Stepwise changes to a nanobody against the UPF0235 protein OCH239_11785

The target was the UPF0235 protein OCH239_11785 from Alphaproteobacteria, possibly a single domain of it.

Target sequence: MKPPDLSHLAQPGSTLSLRVTPRASRDAVEETAAGLKVRVTAPPEDGKANAAVQKLLAKALGIAKTRLTLIAGQTSRDKVFRID

Starting nanobody binder, numbered sequentially along the chain: QVQLQESGGGLVQPGGSLRLSCTASESIILLEYIGWYRQISGKERELVARIETWTDKIDYSDSVKGRFTITRDNTKNTVYLQMNSLKRGDTAVYYCNARRLLYGKEEDIWGQGTQVTVSS

Folding the sequences together gives this model.
Amino acid sequence: MKPPDLSHLAQPGSTLSLRVTPRASRDAVEETAAGLKVRVTAPPEDGKANAAVQKLLAKALGIAKTRLTLIAGQTSRDKVFRID
Amino acid sequence: QVQLQESGGGLVQPGGSLRLSCTASESIILLEYIGWYRQISGKERELVARIETWTDKIDYSDSVKGRFTITRDNTKNTVYLQMNSLKRGDTAVYYCNARRLLYGKEEDIWGQGTQVTVSS
């Protein structure tokens, strides 16, 4: 399945609130009324889930992953990214 | 919709202490800021203390610096206001307040308020 097209959210300076599920059966991104729900197959330890989330989110947004900065929730399933 | 629930208000003598709690219905990591305002009878709401959650910057009003301390516990989705050396002028309804940015839109969230009365 293709990731959803979230390019409408890719405004510089904006923030995205995420709820992340690591160790999922597949990668997925879903836009909801409460924020983005993101599933990654990567495990949570050693920043692996965070890196997988960044990559998946960048693809859905249509931007380079280096434009995404994790500003909150480094060790939490609740995360906030800023689009630089 | 994020909800905020305050507790811990009450009646206290001048010089006394109270601790207020505010519990959010979702993770406070997702909130841009969370903190406390108060409304002294006959006056407009005023900031007491606020944590900018993504930077850990804390702002206090001048009237409470050195007497009040705001802290948080992310695992309980709760912020606390430790109020020491209370004065009669601290009598007010204390409101928990937070802001969330959701898809670029600001949501300004208020609790129901809790009364603090400092009475000699």

All structures and binding effects described here came from computation rather than measurement.

Round 1 changed Y to R at position 103, in CDR3 of the binder. Y103 lay against target L9, E31, T32, G35 and L36 and hydrogen-bonded to the backbone of T32 and G35. The variant underperformed the starting design in silico by a wide margin and was dropped. It could not be placed on the target with confidence. Arginine can donate hydrogen bonds, but its flexible, charged side chain was probably a poor substitute for a flat ring beside the target's leucines.

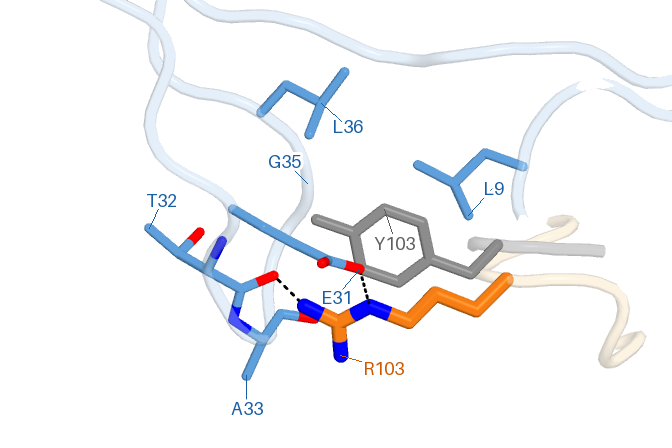
Y to R at binder position 103 near target L9, E31, T32, G35 and L36, with the old side chain gray, the new one orange and target residues blue. Here and below, any dashes link polar atoms that lie close in one sampled model; the discussion ignores those that don't recur across predictions.

Round 2 changed L to I at position 31 in CDR1 and E to Y at position 107 in CDR3. Neither original residue touched the target consistently. The predicted effect was positive, and the variant became the running best. The new residues also stayed out of steady contact, but binder R100 gained a hydrogen bond to target S17. The benefit may have been indirect, through loop shape or the removal of a negative charge, and could not be assigned to either change.

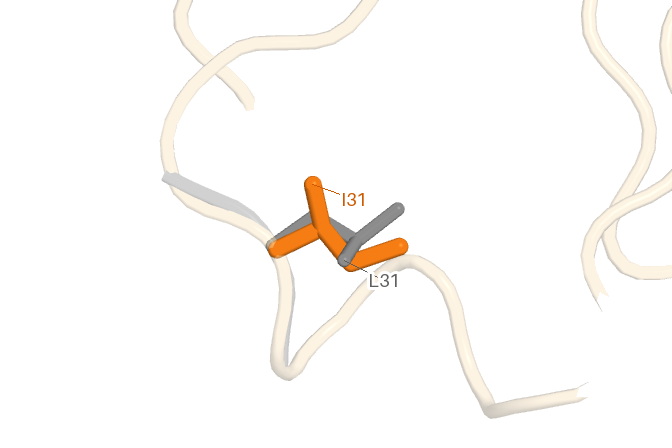
L to I at binder position 31, with no target residue near enough to be drawn.

In round 3, L was changed to Q at position 30 in CDR1, where the leucine rested on target strand residues S17 and D78. The predicted effect was strongly negative, and leucine was retained. No reliable binding arrangement emerged. Although both target partners were polar, the result suggested that this patch was better covered by a nonpolar side chain than by an amide, which is costly to strip of water.

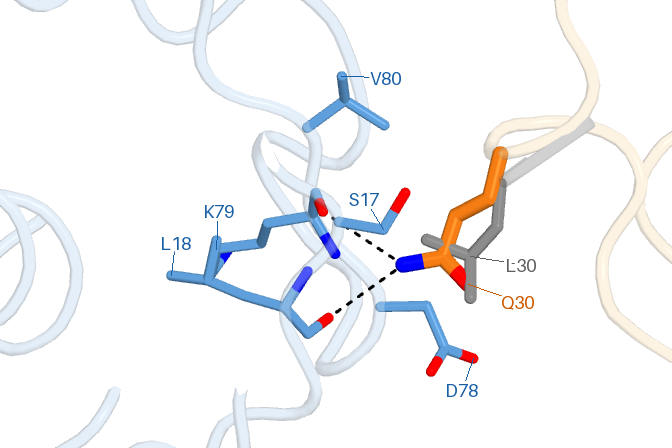
L to Q at binder position 30, beside target S17, L18, D78, K79 and V80.

Round 4 changed the neighboring CDR1 residue, I to Q at position 29. The isoleucine sat against target A72. In silico, this design greatly underperformed the running best and was set aside. Its position on the target was uncertain. An alanine methyl group offers nothing for an amide to bond with, so the loss of a hydrophobic contact was a likely cause.

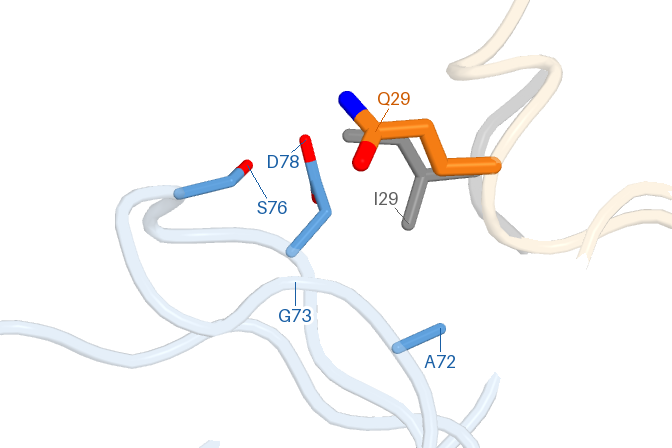
I to Q at binder position 29, overlaid on the earlier design's pose, with target A72, G73, S76 and D78.

Round 5 combined I to V at position 29 with L to S at position 102 in CDR3. The original residues touched target A72 and A34, respectively. Together the changes had a large negative predicted effect, and neither was kept. The modelling settled on no dependable complex. Both changes removed nonpolar bulk facing a target alanine, which may have loosened the two loops at once, but their separate costs were unknown.

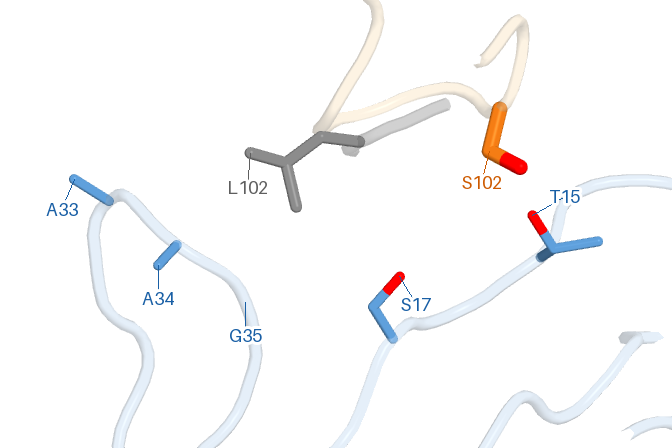
L to S at binder position 102, overlaid on the earlier design's pose, with target T15, S17, A33, A34 and G35.

Round 6 changed S to I at position 27 in CDR1. The serine lay against target D78 and hydrogen-bonded to it. The variant underperformed heavily in silico, so serine stayed. No trustworthy placement was obtained. Isoleucine had no hydroxyl to offer, and it would probably have crowded the target's carboxylate with a branched hydrocarbon.

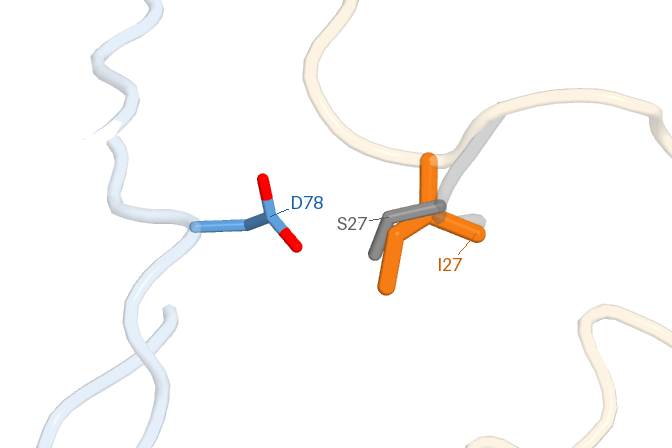
S to I at binder position 27, overlaid on the earlier design's pose, with target D78.

Round 7 made two CDR3 changes, L to Y at position 101 and Y to W at position 103. L101 touched target T15, while Y103 occupied its site among target L9, E31, T32, G35 and L36. The predicted effect was sharply negative, and both changes were discarded. How the variant would sit on the target was unresolved. Two enlarged side chains might have overfilled the interface, and tryptophan lacked the tyrosine hydroxyl, but this round could not distinguish those explanations.

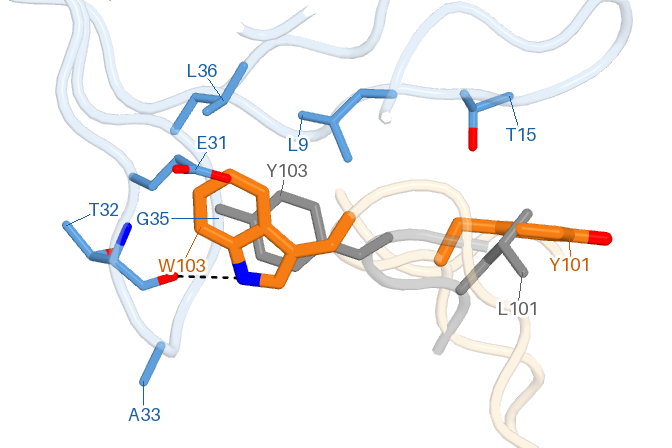
Y to W at binder position 103 and L to Y at position 101, with target L9, T15, E31, T32, G35 and L36.

Round 8 changed S to K at position 27, again replacing the hydrogen-bonding partner of target D78. This variant underperformed the running best in silico by a large amount and was not pursued. It gave no credible model of the complex, even though lysine could in principle pair with aspartate. Taken with the isoleucine result, this suggested that the position needed a short hydrogen-bonding side chain, and that opposite charge was not enough.

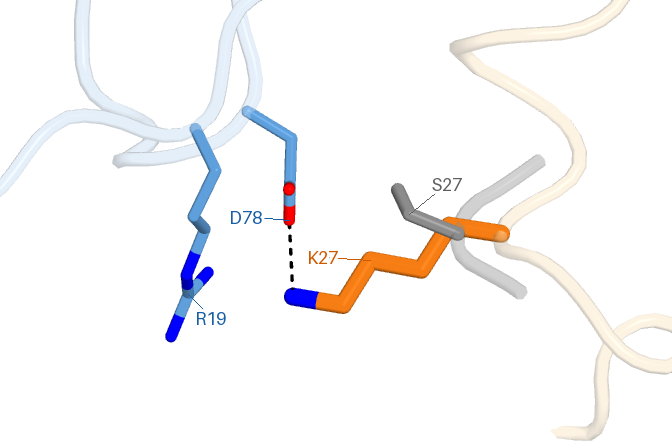
S to K at binder position 27, near target R19 and D78.

Round 9 changed L to F at position 30 and L to I at position 102. L30 covered target S17 and D78, and L102 touched target A34. The pair outperformed the running best in silico and was carried forward. F30 kept the leucine's contacts and also reached target L18, while I102 remained on A34. Elsewhere, binder I29 now touched target D78, and binder Y103 touched target L16. The broader ring plausibly covered the strands more fully, although this round alone could not divide the credit.

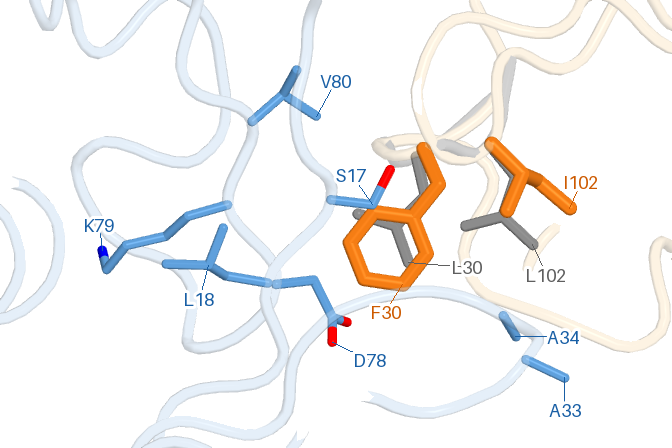
L to F at binder position 30 and L to I at position 102, with target S17, L18, A34, D78 and V80.

In round 10, Y was changed to W at position 103 with no accompanying change. The tyrosine now contacted target L9, L16, E31, T32, G35 and L36 and still hydrogen-bonded to the T32 and G35 backbone. A large negative effect was predicted, and tyrosine was kept. The variant had no well-defined placement. Aromatic character alone was evidently insufficient, probably because the wider indole could not reproduce the fit and bonding geometry of the phenol.

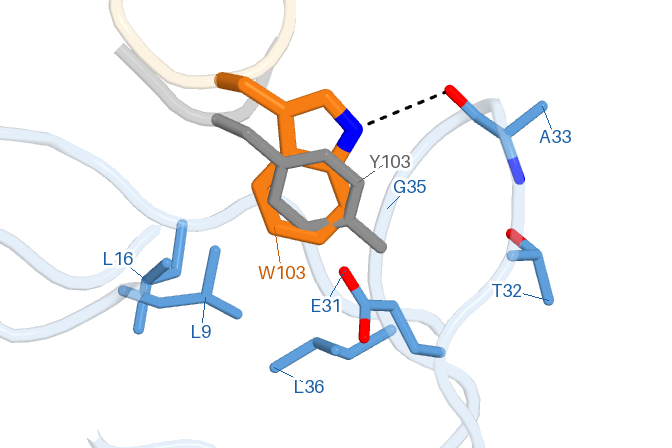
Y to W at binder position 103, among target L9, L16, E31, T32, G35 and L36.

Round 11 changed R to T at position 100 and Y to L at position 103, both in CDR3. R100 hydrogen-bonded to target S17 and the backbone of A34, and Y103 to the target backbone at T32 and G35. The design underperformed markedly in silico and was rejected. T100 made no lasting contact. L103 still touched target L9, G35 and L36, but lost L16, E31, T32 and the hydrogen bonds. Partial hydrophobic filling apparently could not make up for the combined losses at both positions.

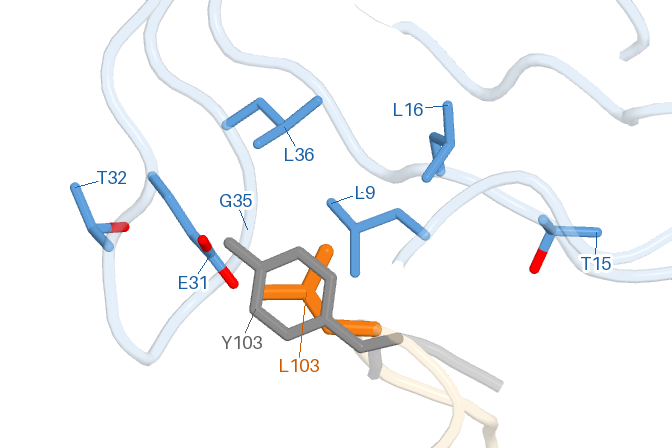
Y to L at binder position 103, with target L9, L16, E31, T32, G35 and L36.

Round 12 paired R to T at position 100 with Y to Q at position 103, replacing the same partners of target S17, A34, T32 and G35. The predicted effect was negative and large, leaving the running best unchanged. This time the binder could not be positioned reliably. Threonine was probably too short to stand in for arginine, and glutamine offered hydrogen-bonding groups without a ring to pack, so either change could have contributed.

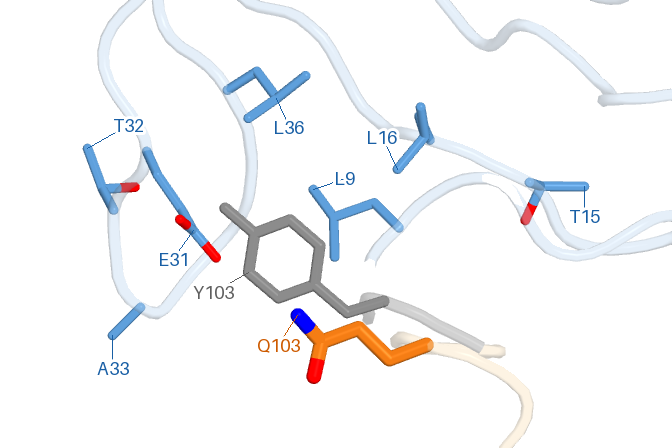
Y to Q at binder position 103, overlaid on the earlier design's pose, with target L9, L16, E31, T32 and L36.

Round 13 changed R to Q at position 100 and I to T at position 102. The arginine bridged target S17 and A34, and the isoleucine leaned on A34. In silico the variant severely underperformed, and both original residues were retained. Q100 had no consistent target partner, T102 only grazed target G13, S14 and T15, and binder Y103 lost target L16. The loop appeared to have shifted away from A34 once both its long hydrogen-bond donor and its hydrophobic contact were gone.

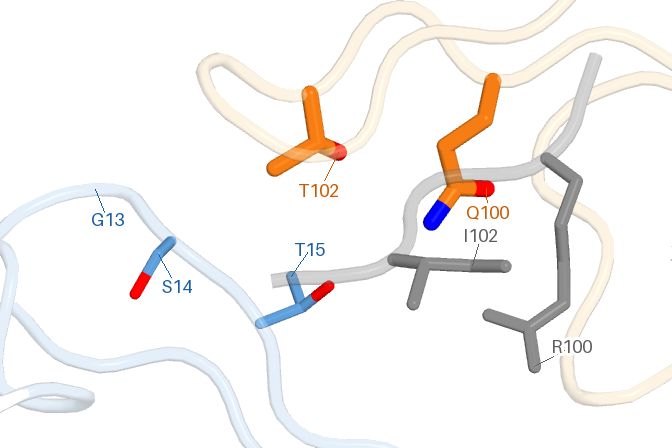
I to T at binder position 102 and R to Q at position 100, with the old binder overlaid on the new pose beside target G13, S14 and T15.

Round 14 changed L to S at position 101, where the leucine by now only brushed target T15 and S17. The variant outperformed the running best in silico and replaced it. S101 made the same marginal contacts, so these did not explain the gain. A small polar residue may simply have suited a position where leucine had little to pack against.

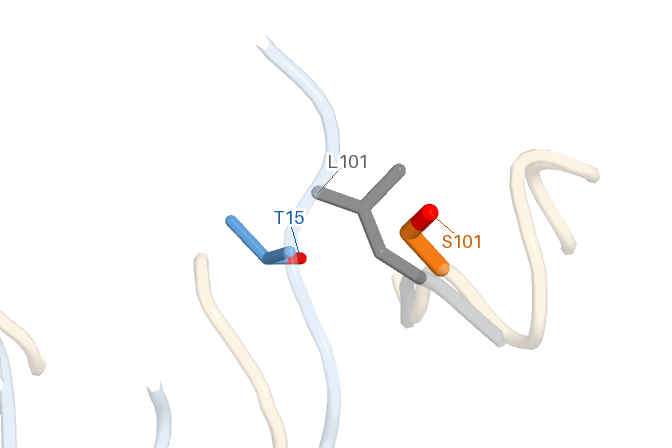
L to S at binder position 101, near target T15.

Round 15 changed I to L at both positions 31 and 102, restoring the starting residues. I31 had no regular target contact, and I102 touched target A34. The predicted effect was essentially neutral, and the running best kept both isoleucines. L31 remained out of steady contact and L102 still met A34, while binder Y103 lost target L16. The two isomers seemed interchangeable here, which hinted that E to Y at position 107 and L to F at position 30 had mattered more in rounds 2 and 9.

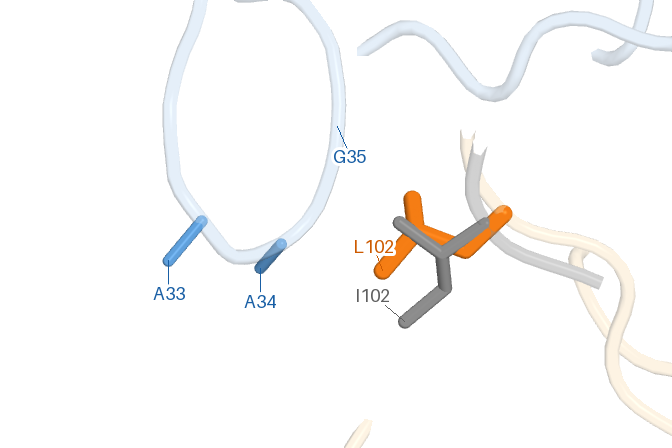
I to L at binder position 102, with target A33, A34 and G35.

Round 16 changed F to Y at position 30 and Y to S at position 103. F30 lay across target S17, L18 and D78, and Y103 filled the site around target L9 and L36. The predicted effect was strongly negative, and neither change was adopted. No convincing bound arrangement was found. Losing the ring at position 103 could have accounted for this, given the earlier rounds, so the effect of a hydroxyl at position 30 remained open.

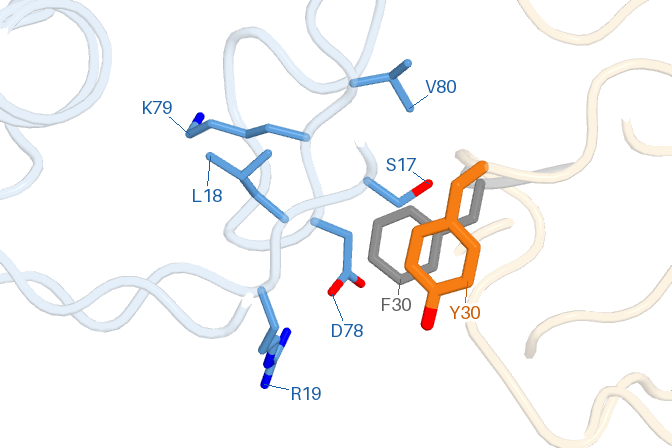
F to Y at binder position 30, overlaid on the earlier design's pose, with target S17, L18, R19, D78 and V80.

Round 17 changed F to L at position 30, removing the ring that contacted target S17, L18 and D78. The variant underperformed in silico, and phenylalanine was retained. L30 kept S17 and D78 but no longer reached L18, and binder Y103 again lost target L16. That last contact had disappeared without evident cost in round 15, so reduced coverage at position 30 was the likelier cause. This single change supported a contribution from phenylalanine to the gain in round 9.

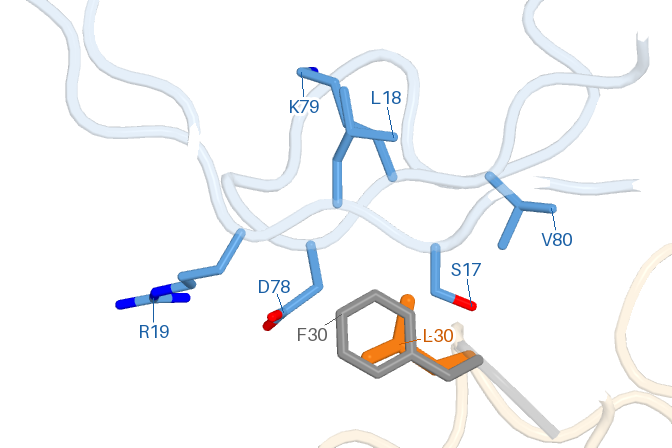
F to L at binder position 30, with target S17, L18, R19, D78 and V80.

The best design overall came from round 14 and far outperformed the start in silico, with a confidently modelled interface. It carried L to F at position 30, L to I at positions 31 and 102, L to S at position 101 and E to Y at position 107.

Final sequence: QVQLQESGGGLVQPGGSLRLSCTASESIIFIEYIGWYRQISGKERELVARIETWTDKIDYSDSVKGRFTITRDNTKNTVYLQMNSLKRGDTAVYYCNARRSIYGKEYDIWGQGTQVTVSS

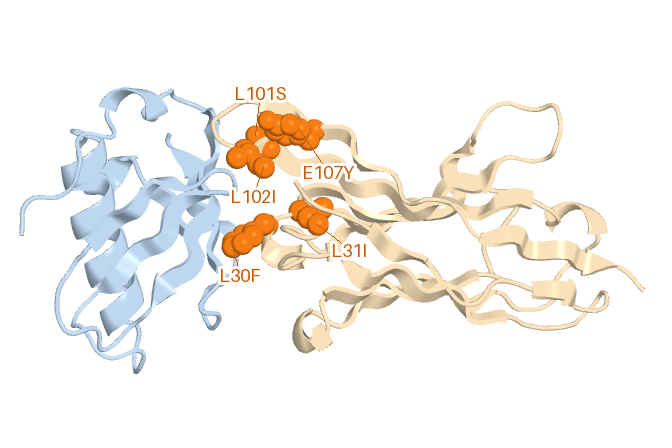
The whole final complex, with the target pale blue, the binder pale orange and the side chains that differ from the start as orange spheres.

Overall, the predictions favored a binder that covered the target's strands with nonpolar side chains and held on through well-placed hydrogen bonds. In CDR1, that meant a small serine at position 27 for target D78, isoleucine at 29 against target A72 and D78, and phenylalanine at 30 across target S17, L18 and D78. Binder W54 in CDR2 rested on target T15, I71, A72 and V80, but was never varied.

In CDR3, the predictions favored tyrosine at position 103, packed among target L9, L16 and L36 and bonded to the T32 and G35 backbone. They also supported a long arginine at 100 bridging target S17 and A34, and leucine or isoleucine at 102 against A34, although these positions were only changed alongside others. Serine was preferred to leucine at the marginal position 101. The changes to avoid, on this computed evidence, were bulky residues at 27, glutamine at 29 or 30, and replacement of Y103, even by another aromatic residue.